Researcher: The target is the addiction module toxin RelE from Cloacibacillus.

Target sequence: MACRLLIAEDAEDDIDGIIGYMVNSLQSPAAASSFISKLEACYRKVLSNPRMYPLCEDVFLSSKGYRKAVVDNYIVLYRLYGDDAAIISRVLYGRRNYAGII

Starting minibinder sequence: SPQKLRTFEQRKNRFLVNAYVFKVYVEKGEKPDPKKMAEEALKILEDPELVKIARKEAIEWLKKNPKENKLFILQYVKMRKEMKKIEKARQ

This is the structural model for those sequences.
């Protein structure tokens, strides 16, 4: 099924913050480059099969249609939008305590 | 509050146009200035023909210059911050 991928500005801010952490705190541009590549692979999978990743376990998030994919130690939260798009909504460290962020 | 949304291609264009601008600074031997480079990148992004040129040159340059590619990633974080400031100031 054809699908457009959209990225919310909050998700871009999340990604920029993660890249900044890898570059500045970890002093690892290689880690940042690898993370970017893995995110792109995740985006391609969502485009090819928007429902392949499960709905979030949190009832509030799942009731709003949020799905999660795991990339390294990060969670990519996305949801379907209309008939033909998916929105990458957040990219967050860890697998817990993200219900209050949305 | 409505979230600004971008396509995957729009985000990729922004990355490569910023890489092109960084390439120009490196080739001239100029000290990187994230604010000026972000201003130049936003100007290029307004012109689809310039975007096409910048994309092509950035892709080739990043492939041929792996050390500078890594340095650009460091600089890109700073340029993104400056682009957001400029875009907010324009509304």
């Amino acid at each position: 099924m054809a699908c457009r991928l959209l990225i919310a500005e909050d998700a871009e801010d999340d990604i920029d913050g993660i890249i900044g952490y890898m570059v500045n705190s970890l002093q690892s541009p290689a880690a940042a480059s690898s993370f970017i590549s893995k995110l792109e692979a995740c985006y391609r999978k969502v485009l090819s099969n928007p429902r392949m990743y499960p709905l979030c376990e949190d009832v509030f998030l799942s009731s709003k249609g949020y799905r999660k994919a795991v990339v390294d130690n990060y969670i990519v939260l996305y949801r379907l939008y209309g008939d033909d798009a998916a929105i990458i909504s957040r990219v967050l460290y860890g697998r817990r305590n993200y219900a209050g962020i949305i | 509050s409505p979230q600004k949304l971008r396509t995957f291609e729009q985000r990729k264009n922004r990355f490569l146009v910023n890489a092109y601008v960084f390439k120009v600074y490196v080739e001239k031997g100029e000290k990187p200035d994230p604010k000026k480079m972000a201003e130049e990148a936003l100007k290029i992004l307004e012109d689809p023909e310039l975007v096409k040129i910048a994309r092509k040159e950035a892709i080739e340059w990043l492939k041929k210059n792996p050390k500078e590619n890594k340095l650009f990633i460091l600089q890109y974080v700073k340029m993104r911050k400056e682009m957001k400031k400029i875009e907010k100031a324009r509304q």

Modeller: Every structure and outcome here is computed rather than measured.

Researcher: Binder Arg6 pairs backbones with target Ile7 and forms a salt bridge with target Glu12, while binder Val77 rests against target Ile19. Does Arg6 to Asn with Val77 to Asp push predicted affinity up or down?

Modeller: Far down, and the binder can't be placed reliably. A carboxylate beside the hydrophobic Ile19 could be costly, but either mutation may be responsible.

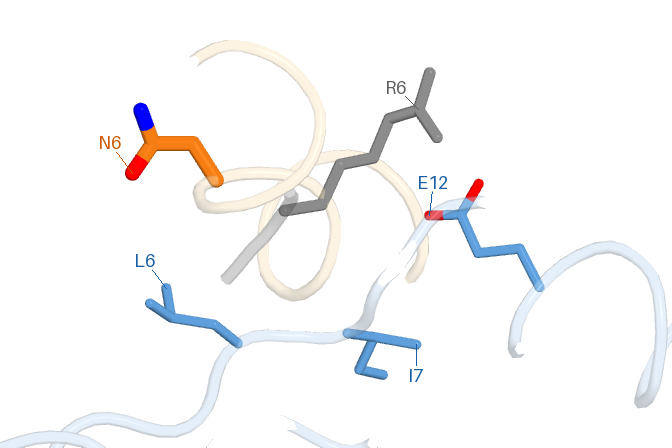
Arg6 to Asn near target Leu6, Ile7 and Glu12, with the old side chain gray, the new one orange and target residues blue. Only one of the repeated predictions is pictured each time, with dashes for its possible hydrogen bonds; the discussion ignores those that don't recur across predictions.

Researcher: Binder Gln3, in a loop, touches target Ala8 and hydrogen-bonds to target Asp10 and the backbone of Glu9 and Asp10. Is the Gln3 to Lys mutant predicted to bind more tightly than the start?

Modeller: No, much less tightly, with no dependable binding mode. Lysine can't accept hydrogen bonds as an amide does, which may matter here.

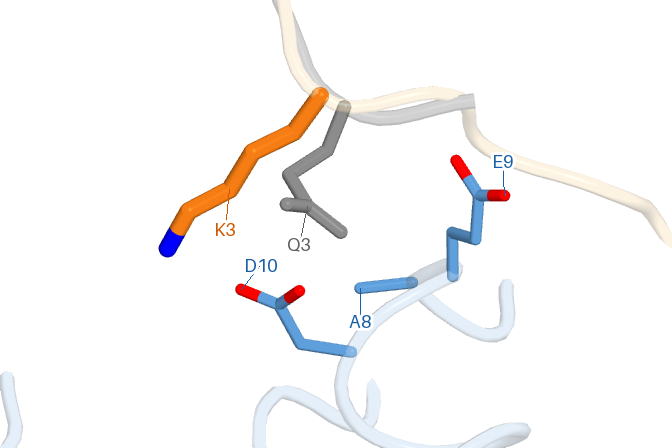
Gln3 to Lys near target Ala8, Glu9 and Asp10.

Researcher: Back at the binder strand beside target Ile7 and Glu12, does Arg6 to Met improve predicted affinity?

Modeller: No, it drops. Methionine can't form the salt bridge, but the modelled complex is too uncertain to establish that as the cause.

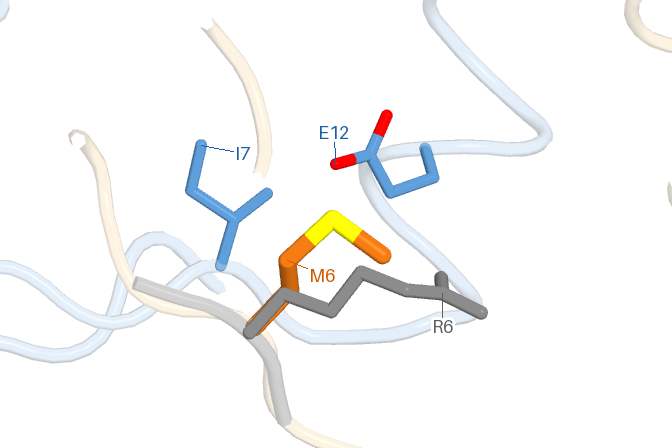
Arg6 to Met near target Ile7 and Glu12.

Researcher: Binder Lys4 lies against target Glu9, and their backbones hydrogen-bond. Which way does Lys4 to Asp move computed affinity?

Modeller: Sharply down, and no clear arrangement emerges. Aspartate may be repelled by this acidic stretch of the target, or may support the backbone pairing poorly.

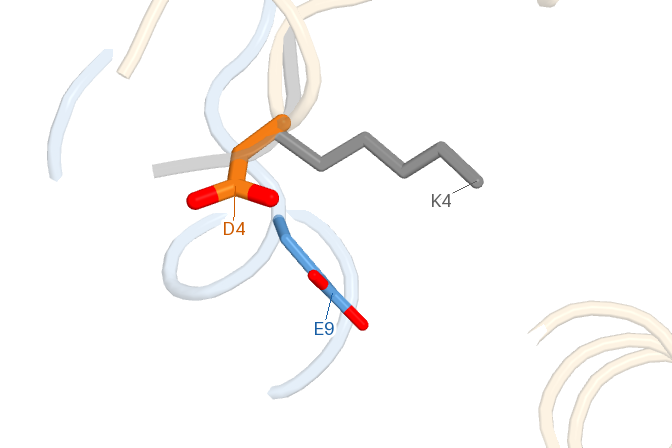
Lys4 to Asp beside target Glu9.

Researcher: Binder Leu5 nestles against target Ala8 and Ile87, and binder Arg80 forms salt bridges with target Glu12 and Asp16. Should we expect tighter binding from Leu5 to Val with Arg80 to Glu?

Modeller: No, weaker binding is predicted, with the contacts unresolved. Valine has less reach and glutamate would face two acids, so both could contribute.

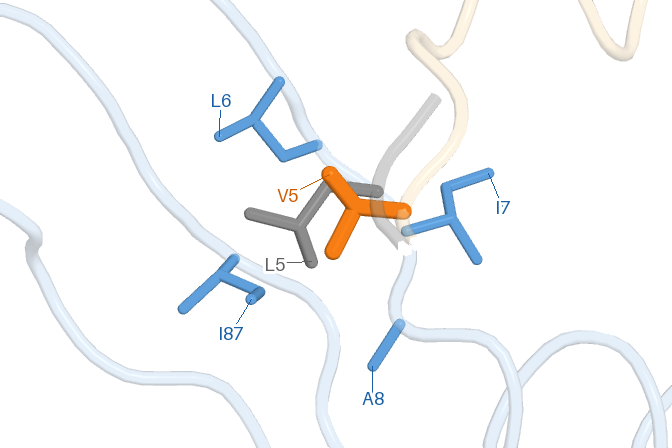
Leu5 to Val near target Leu6, Ile7, Ala8 and Ile87.

Researcher: Does Gln3 to Glu with Leu5 to Ile improve predicted affinity? Between them, the original residues cover target Ala8 through Asp10, and Ile87.

Modeller: No, it falls. Binder Glu3 keeps target Ala8 and bridges to target Arg79, but loses the glutamine's hydrogen bonds. Binder Ile5 leaves Ala8 and touches target Leu6, Tyr81 and Ile87. The new contacts apparently don't repay the lost ones, though the two effects can't be separated.

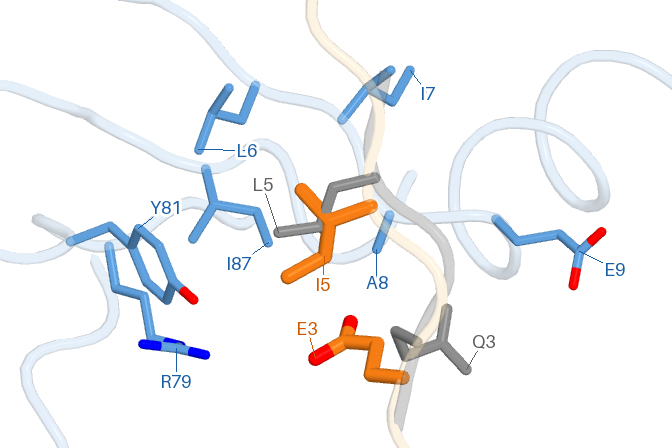
Gln3 to Glu and Leu5 to Ile amid target residues including Leu6, Ala8, Arg79, Tyr81 and Ile87.

Researcher: Leu5 to Lys with Arg6 to Met alters the binder strand along target Ile7, Ala8, Glu12 and Ile87. Does modelled affinity rise or fall?

Modeller: It falls steeply, without a trustworthy complex. This is worse than Met6 alone, suggesting that a charge is unwelcome on the leucine's hydrophobic patch.

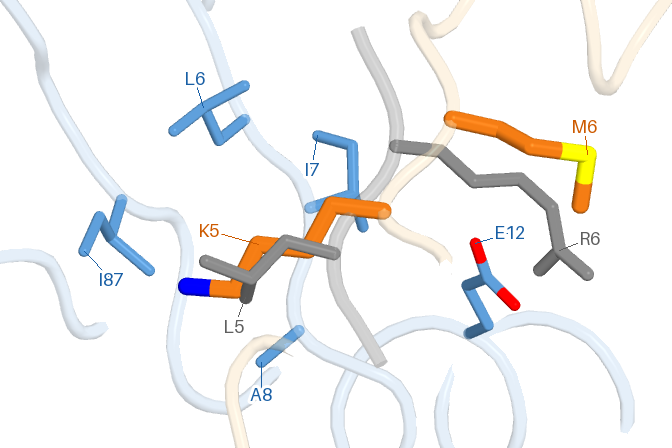
Leu5 to Lys and Arg6 to Met near target Leu6, Ile7, Ala8, Glu12 and Ile87.

Researcher: Gln3 to Tyr replaces the binder's hydrogen-bond partner for target Asp10. Is this mutant predicted to hold on more tightly?

Modeller: No, far less tightly, and its placement is uncertain. With lysine and glutamate also in weaker-ranked mutants, glutamine's slim, neutral amide seems the best fit of those tried.

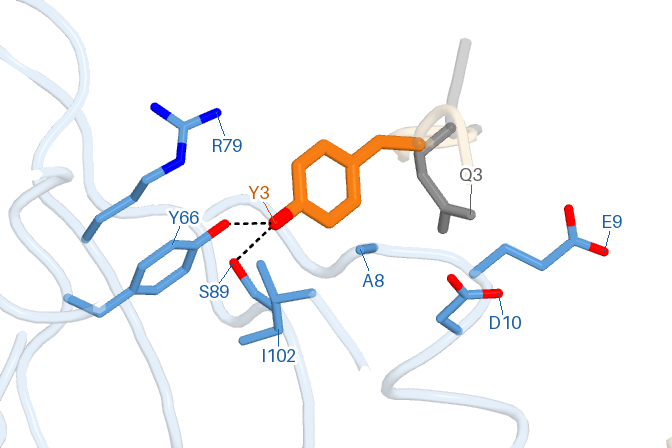
Gln3 to Tyr amid target residues including Ala8, Glu9, Asp10, Tyr66 and Arg79.

Researcher: Binder Trp61 and Leu71, in the third and fourth helices, make no consistent contact with the target. Does Trp61 to Phe with Leu71 to Gln improve predicted affinity?

Modeller: No, it drops. Neither replacement engages the target steadily, so contacts don't explain this. The binder's own packing may suffer.

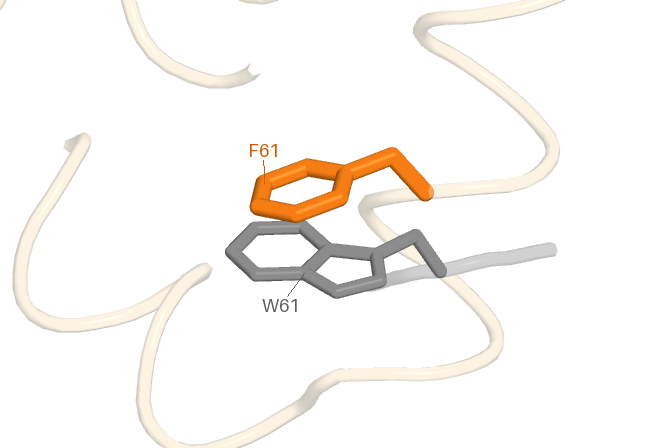
Trp61 to Phe, with no target residue close enough to draw.

Researcher: At the contact with target Ala8 and Ile87, does binder Leu5 to Pro send expected affinity up or down?

Modeller: A long way down, with no convincing docked structure. Proline lacks a backbone NH and restricts the chain, so it probably distorts the strand as well as removing the leucine's packing.

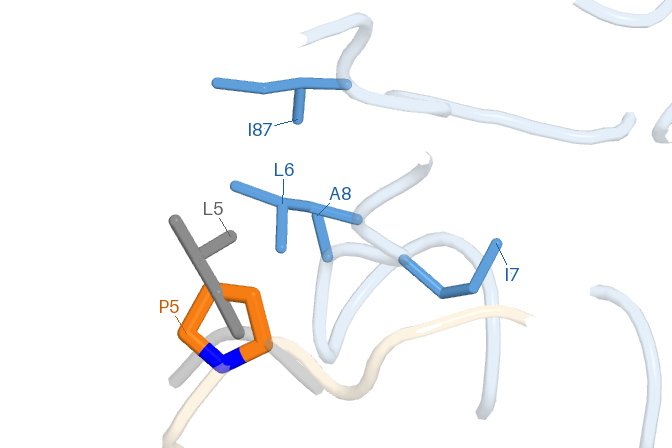
Leu5 to Pro near target Leu6, Ile7, Ala8 and Ile87.

Researcher: Lys4 to Gly removes the binder side chain lying on target Glu9. Is predicted binding tighter?

Modeller: No, much weaker, and the binder's position is unclear. Glycine adds no negative charge, so repulsion can't explain both mutants here. Lysine may favor the extended backbone needed for pairing better than either replacement does.

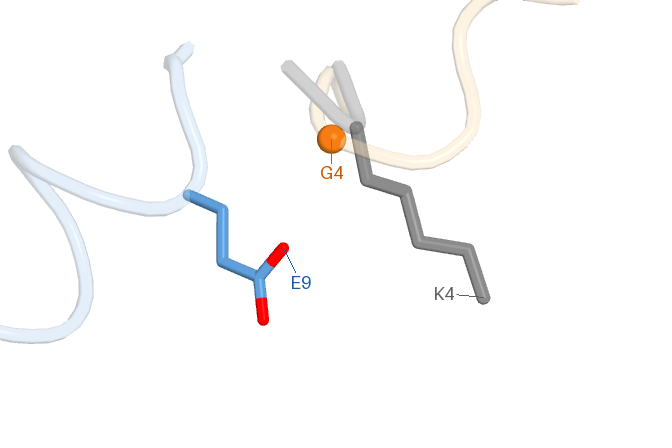
Lys4 to Gly beside target Glu9.

Researcher: Binder Lys70, in the fourth helix, only grazes target Pro29. Does Lys70 to Asn improve computed affinity?

Modeller: Yes, it improves, making this the best design so far. Asn70 settles against Pro29, perhaps because a shorter, neutral side chain fits there more easily. Elsewhere, binder Arg11 reaches target Ile15, and binder Lys12 bridges to target Glu40 while nearing the like-charged target Arg44. Binder Gln3 loses its bonds to the target backbone, so those seem dispensable.

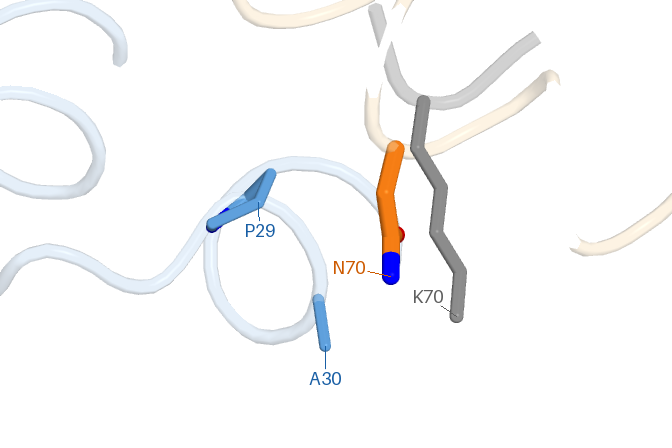
Lys70 to Asn near target Pro29 and Ala30.

Researcher: With Asn70 kept, binder Arg11 touches target Ile7 and Ile15 and bridges to Glu12 and Asp16. Binder Val77 sits on target Ile19, Gly20 and Val23. Does Arg11 to Tyr with Val77 to Ala push predicted affinity up or down?

Modeller: Neither direction, it seems, so the pair isn't kept. The binder shifts, its Tyr11 lying along target Glu12, Ile15 and Asp16 and hydrogen-bonding to the last, while its Ala77 has no lasting contact. A gain and a loss may cancel.

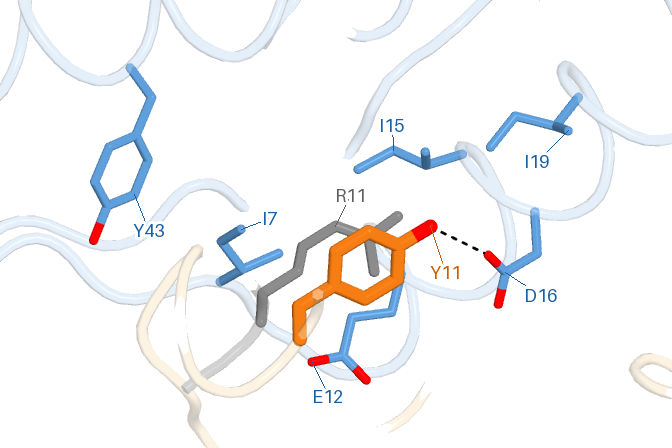
Arg11 to Tyr amid target residues including Ile7, Glu12, Ile15 and Asp16.

Researcher: Binder Phe8 pairs backbones with target Leu5 and packs among target Leu5, Glu40, Tyr43 and Arg44. Is Phe8 to Tyr, again with Val77 to Ala, predicted to bind more tightly than the best design so far?

Modeller: No, far less tightly. Tyr8 hydrogen-bonds to target Glu40 and trades Arg44 for Leu47, while binder Lys12 loses its bridge to Glu40. Ala77 retains only target Val23. The hydroxyl may disturb the charged network, but the thinner packing at 77 could share the blame.

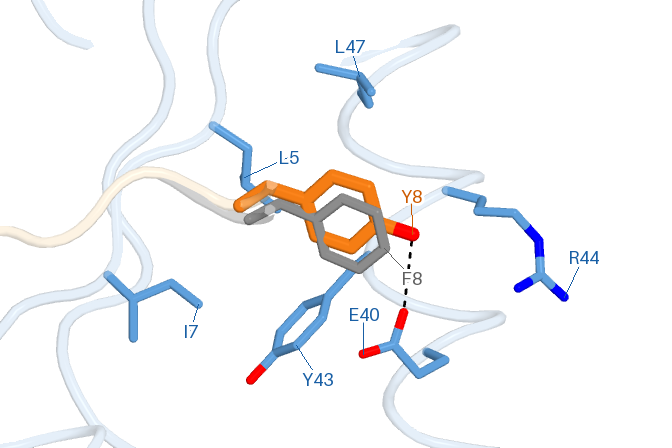
Phe8 to Tyr amid target residues including Leu5, Glu40, Tyr43, Arg44 and Leu47.

Researcher: Binder Asn70 meets target Pro29, and binder Lys84 forms salt bridges with target Asp13 and Asp16. Does Asn70 to Asp with Lys84 to Met improve modelled affinity?

Modeller: No, it drops heavily, leaving no reliable picture of the complex. Methionine can't pair with those acids, and aspartate brings a charge to a nonpolar contact. Either could hurt.

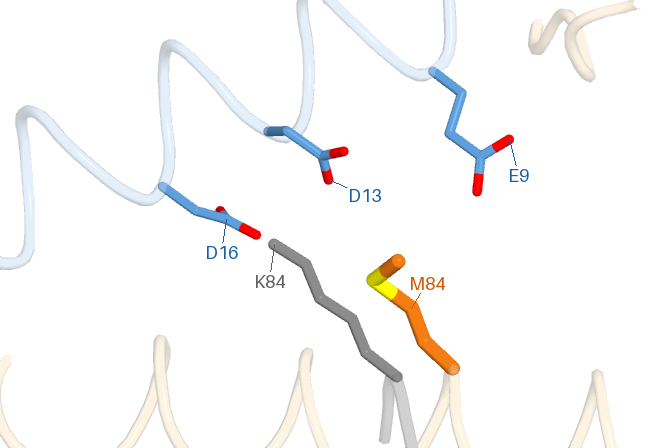
Lys84 to Met near target Glu9, Asp13 and Asp16.

Researcher: Binder Arg6 still pairs with target Ile7 and bridges to target Glu12. Which way does Arg6 to Val move predicted affinity?

Modeller: Far up, and this becomes the best design so far. Val6 keeps the backbone bond and still touches Glu12. Binder Thr7 now meets target Leu6, and binder Arg14 gains a bridge to Glu12. Methionine also removes the charge yet fares worse, so the likely advantage is valine's beta-branched shape, which favors a strand.

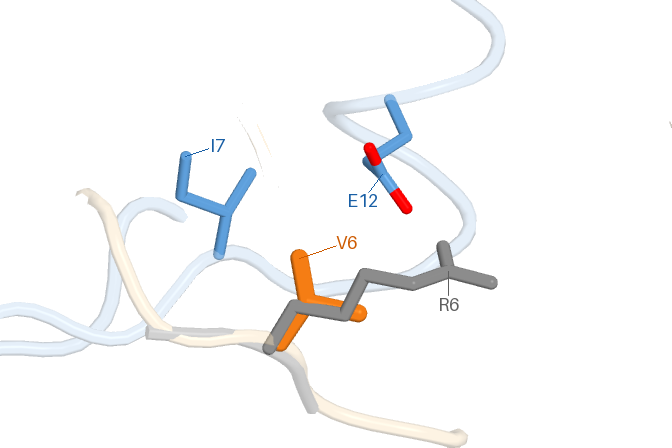
Arg6 to Val near target Ile7 and Glu12.

Researcher: In the design carrying Val6 and Asn70, binder Tyr76 just brushes target Asp16 and Ile19. Is the Tyr76 to Leu mutant expected to bind more tightly?

Modeller: No, less tightly. Leu76 makes only glancing contact with target Ile36. The bridges from binder Arg11 to target Asp16 and from binder Arg14 to target Glu12 disappear, so the tyrosine may help position other interface residues.

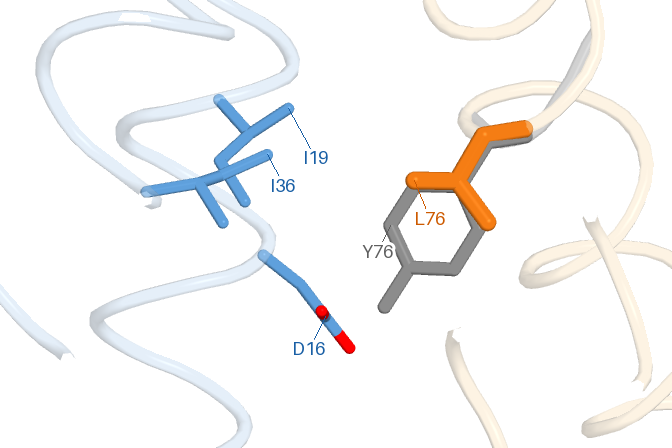
Tyr76 to Leu near target Asp16, Ile19 and Ile36.

Researcher: Binder Arg11 spans target Ile7, Glu12, Ile15 and Asp16, and binder Leu74 touches target Pro29. Does Arg11 to Val with Leu74 to Ile improve predicted affinity?

Modeller: Yes, it improves, and both are carried forward. Val11 gives up the salt bridges and scarcely reaches target Ile7 and Glu12, while Ile74 covers target Val23 as well as Pro29. Binder Val6 gains packing against target Ile7, and binder Arg80 against target Asp16. A closer fit may outweigh the lost charge pairs, though neither mutation can be credited alone.

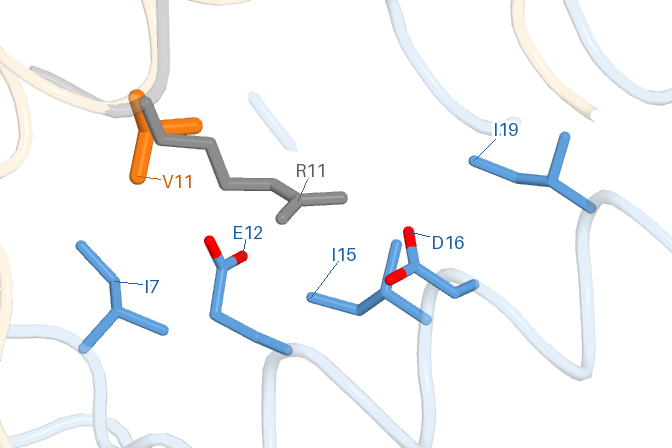
Arg11 to Val near target Ile7, Glu12, Ile15, Asp16 and Ile19.

Researcher: Phe8 to Ala removes the binder's ring from among target Leu5, Glu40, Tyr43 and Arg44. Does computed affinity go up or down?

Modeller: Neither, it seems, and Phe8 stays. Alanine keeps both the backbone bond and the packing with target Leu5, suggesting that the ring's other contacts add little net benefit.

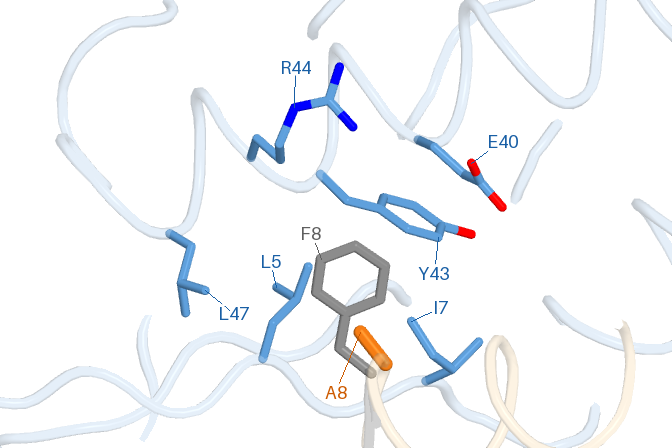
Phe8 to Ala amid target residues including Leu5, Glu40, Tyr43 and Arg44.

Researcher: Which design ranks best overall?

Modeller: The one combining Arg6 to Val, Arg11 to Val, Lys70 to Asn and Leu74 to Ile. It is predicted to bind far better than the start, with a confidently modelled interface.

Final sequence: SPQKLVTFEQVKNRFLVNAYVFKVYVEKGEKPDPKKMAEEALKILEDPELVKIARKEAIEWLKKNPKENNLFIIQYVKMRKEMKKIEKARQ

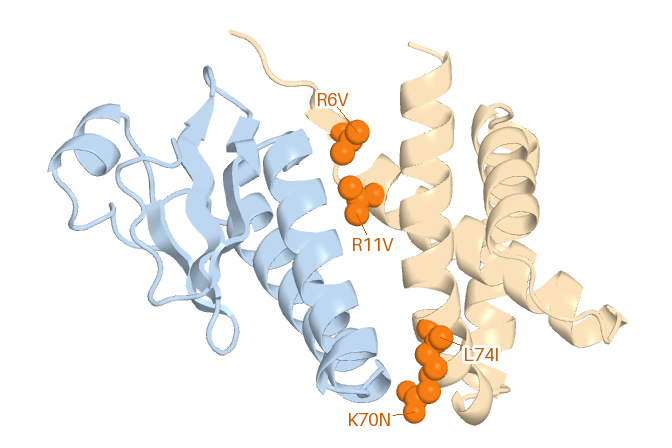
The whole final complex, with the target pale blue, the binder pale orange and side chains that differ from the start as orange spheres.

Researcher: What does this target want from a binder?

Modeller: The predictions favor an extended segment in which binder positions 4, 6 and 8 pair backbones with target Glu9, Ile7 and Leu5. They prefer glutamine at 3 to hydrogen-bond with target Asp10, lysine at 4, leucine at 5 against target Leu6, Ala8 and Ile87, and strand-forming valine at 6. Position 8 accepts phenylalanine or alanine, and 11 needn't be charged.

Along the binder's fourth helix, they favor asparagine at 70 against target Pro29. The best design also places branched hydrophobic residues at 73, 74 and 77 over target Ile19, Gly20, Val23 and Pro29, and retains Tyr76. Its Arg14, Arg80 and Lys84 supply positive charge for target Glu12, Asp13 and Asp16.

They argue against lysine or tyrosine at binder position 3, glycine or aspartate at 4, proline at 5, methionine at 6 and leucine at 76. Less certainly, because the evidence comes from paired mutations, they also discourage charge at 5, tyrosine at 8, acids at 70, 77 or 80, losing Lys84, and disturbing Trp61 and Leu71.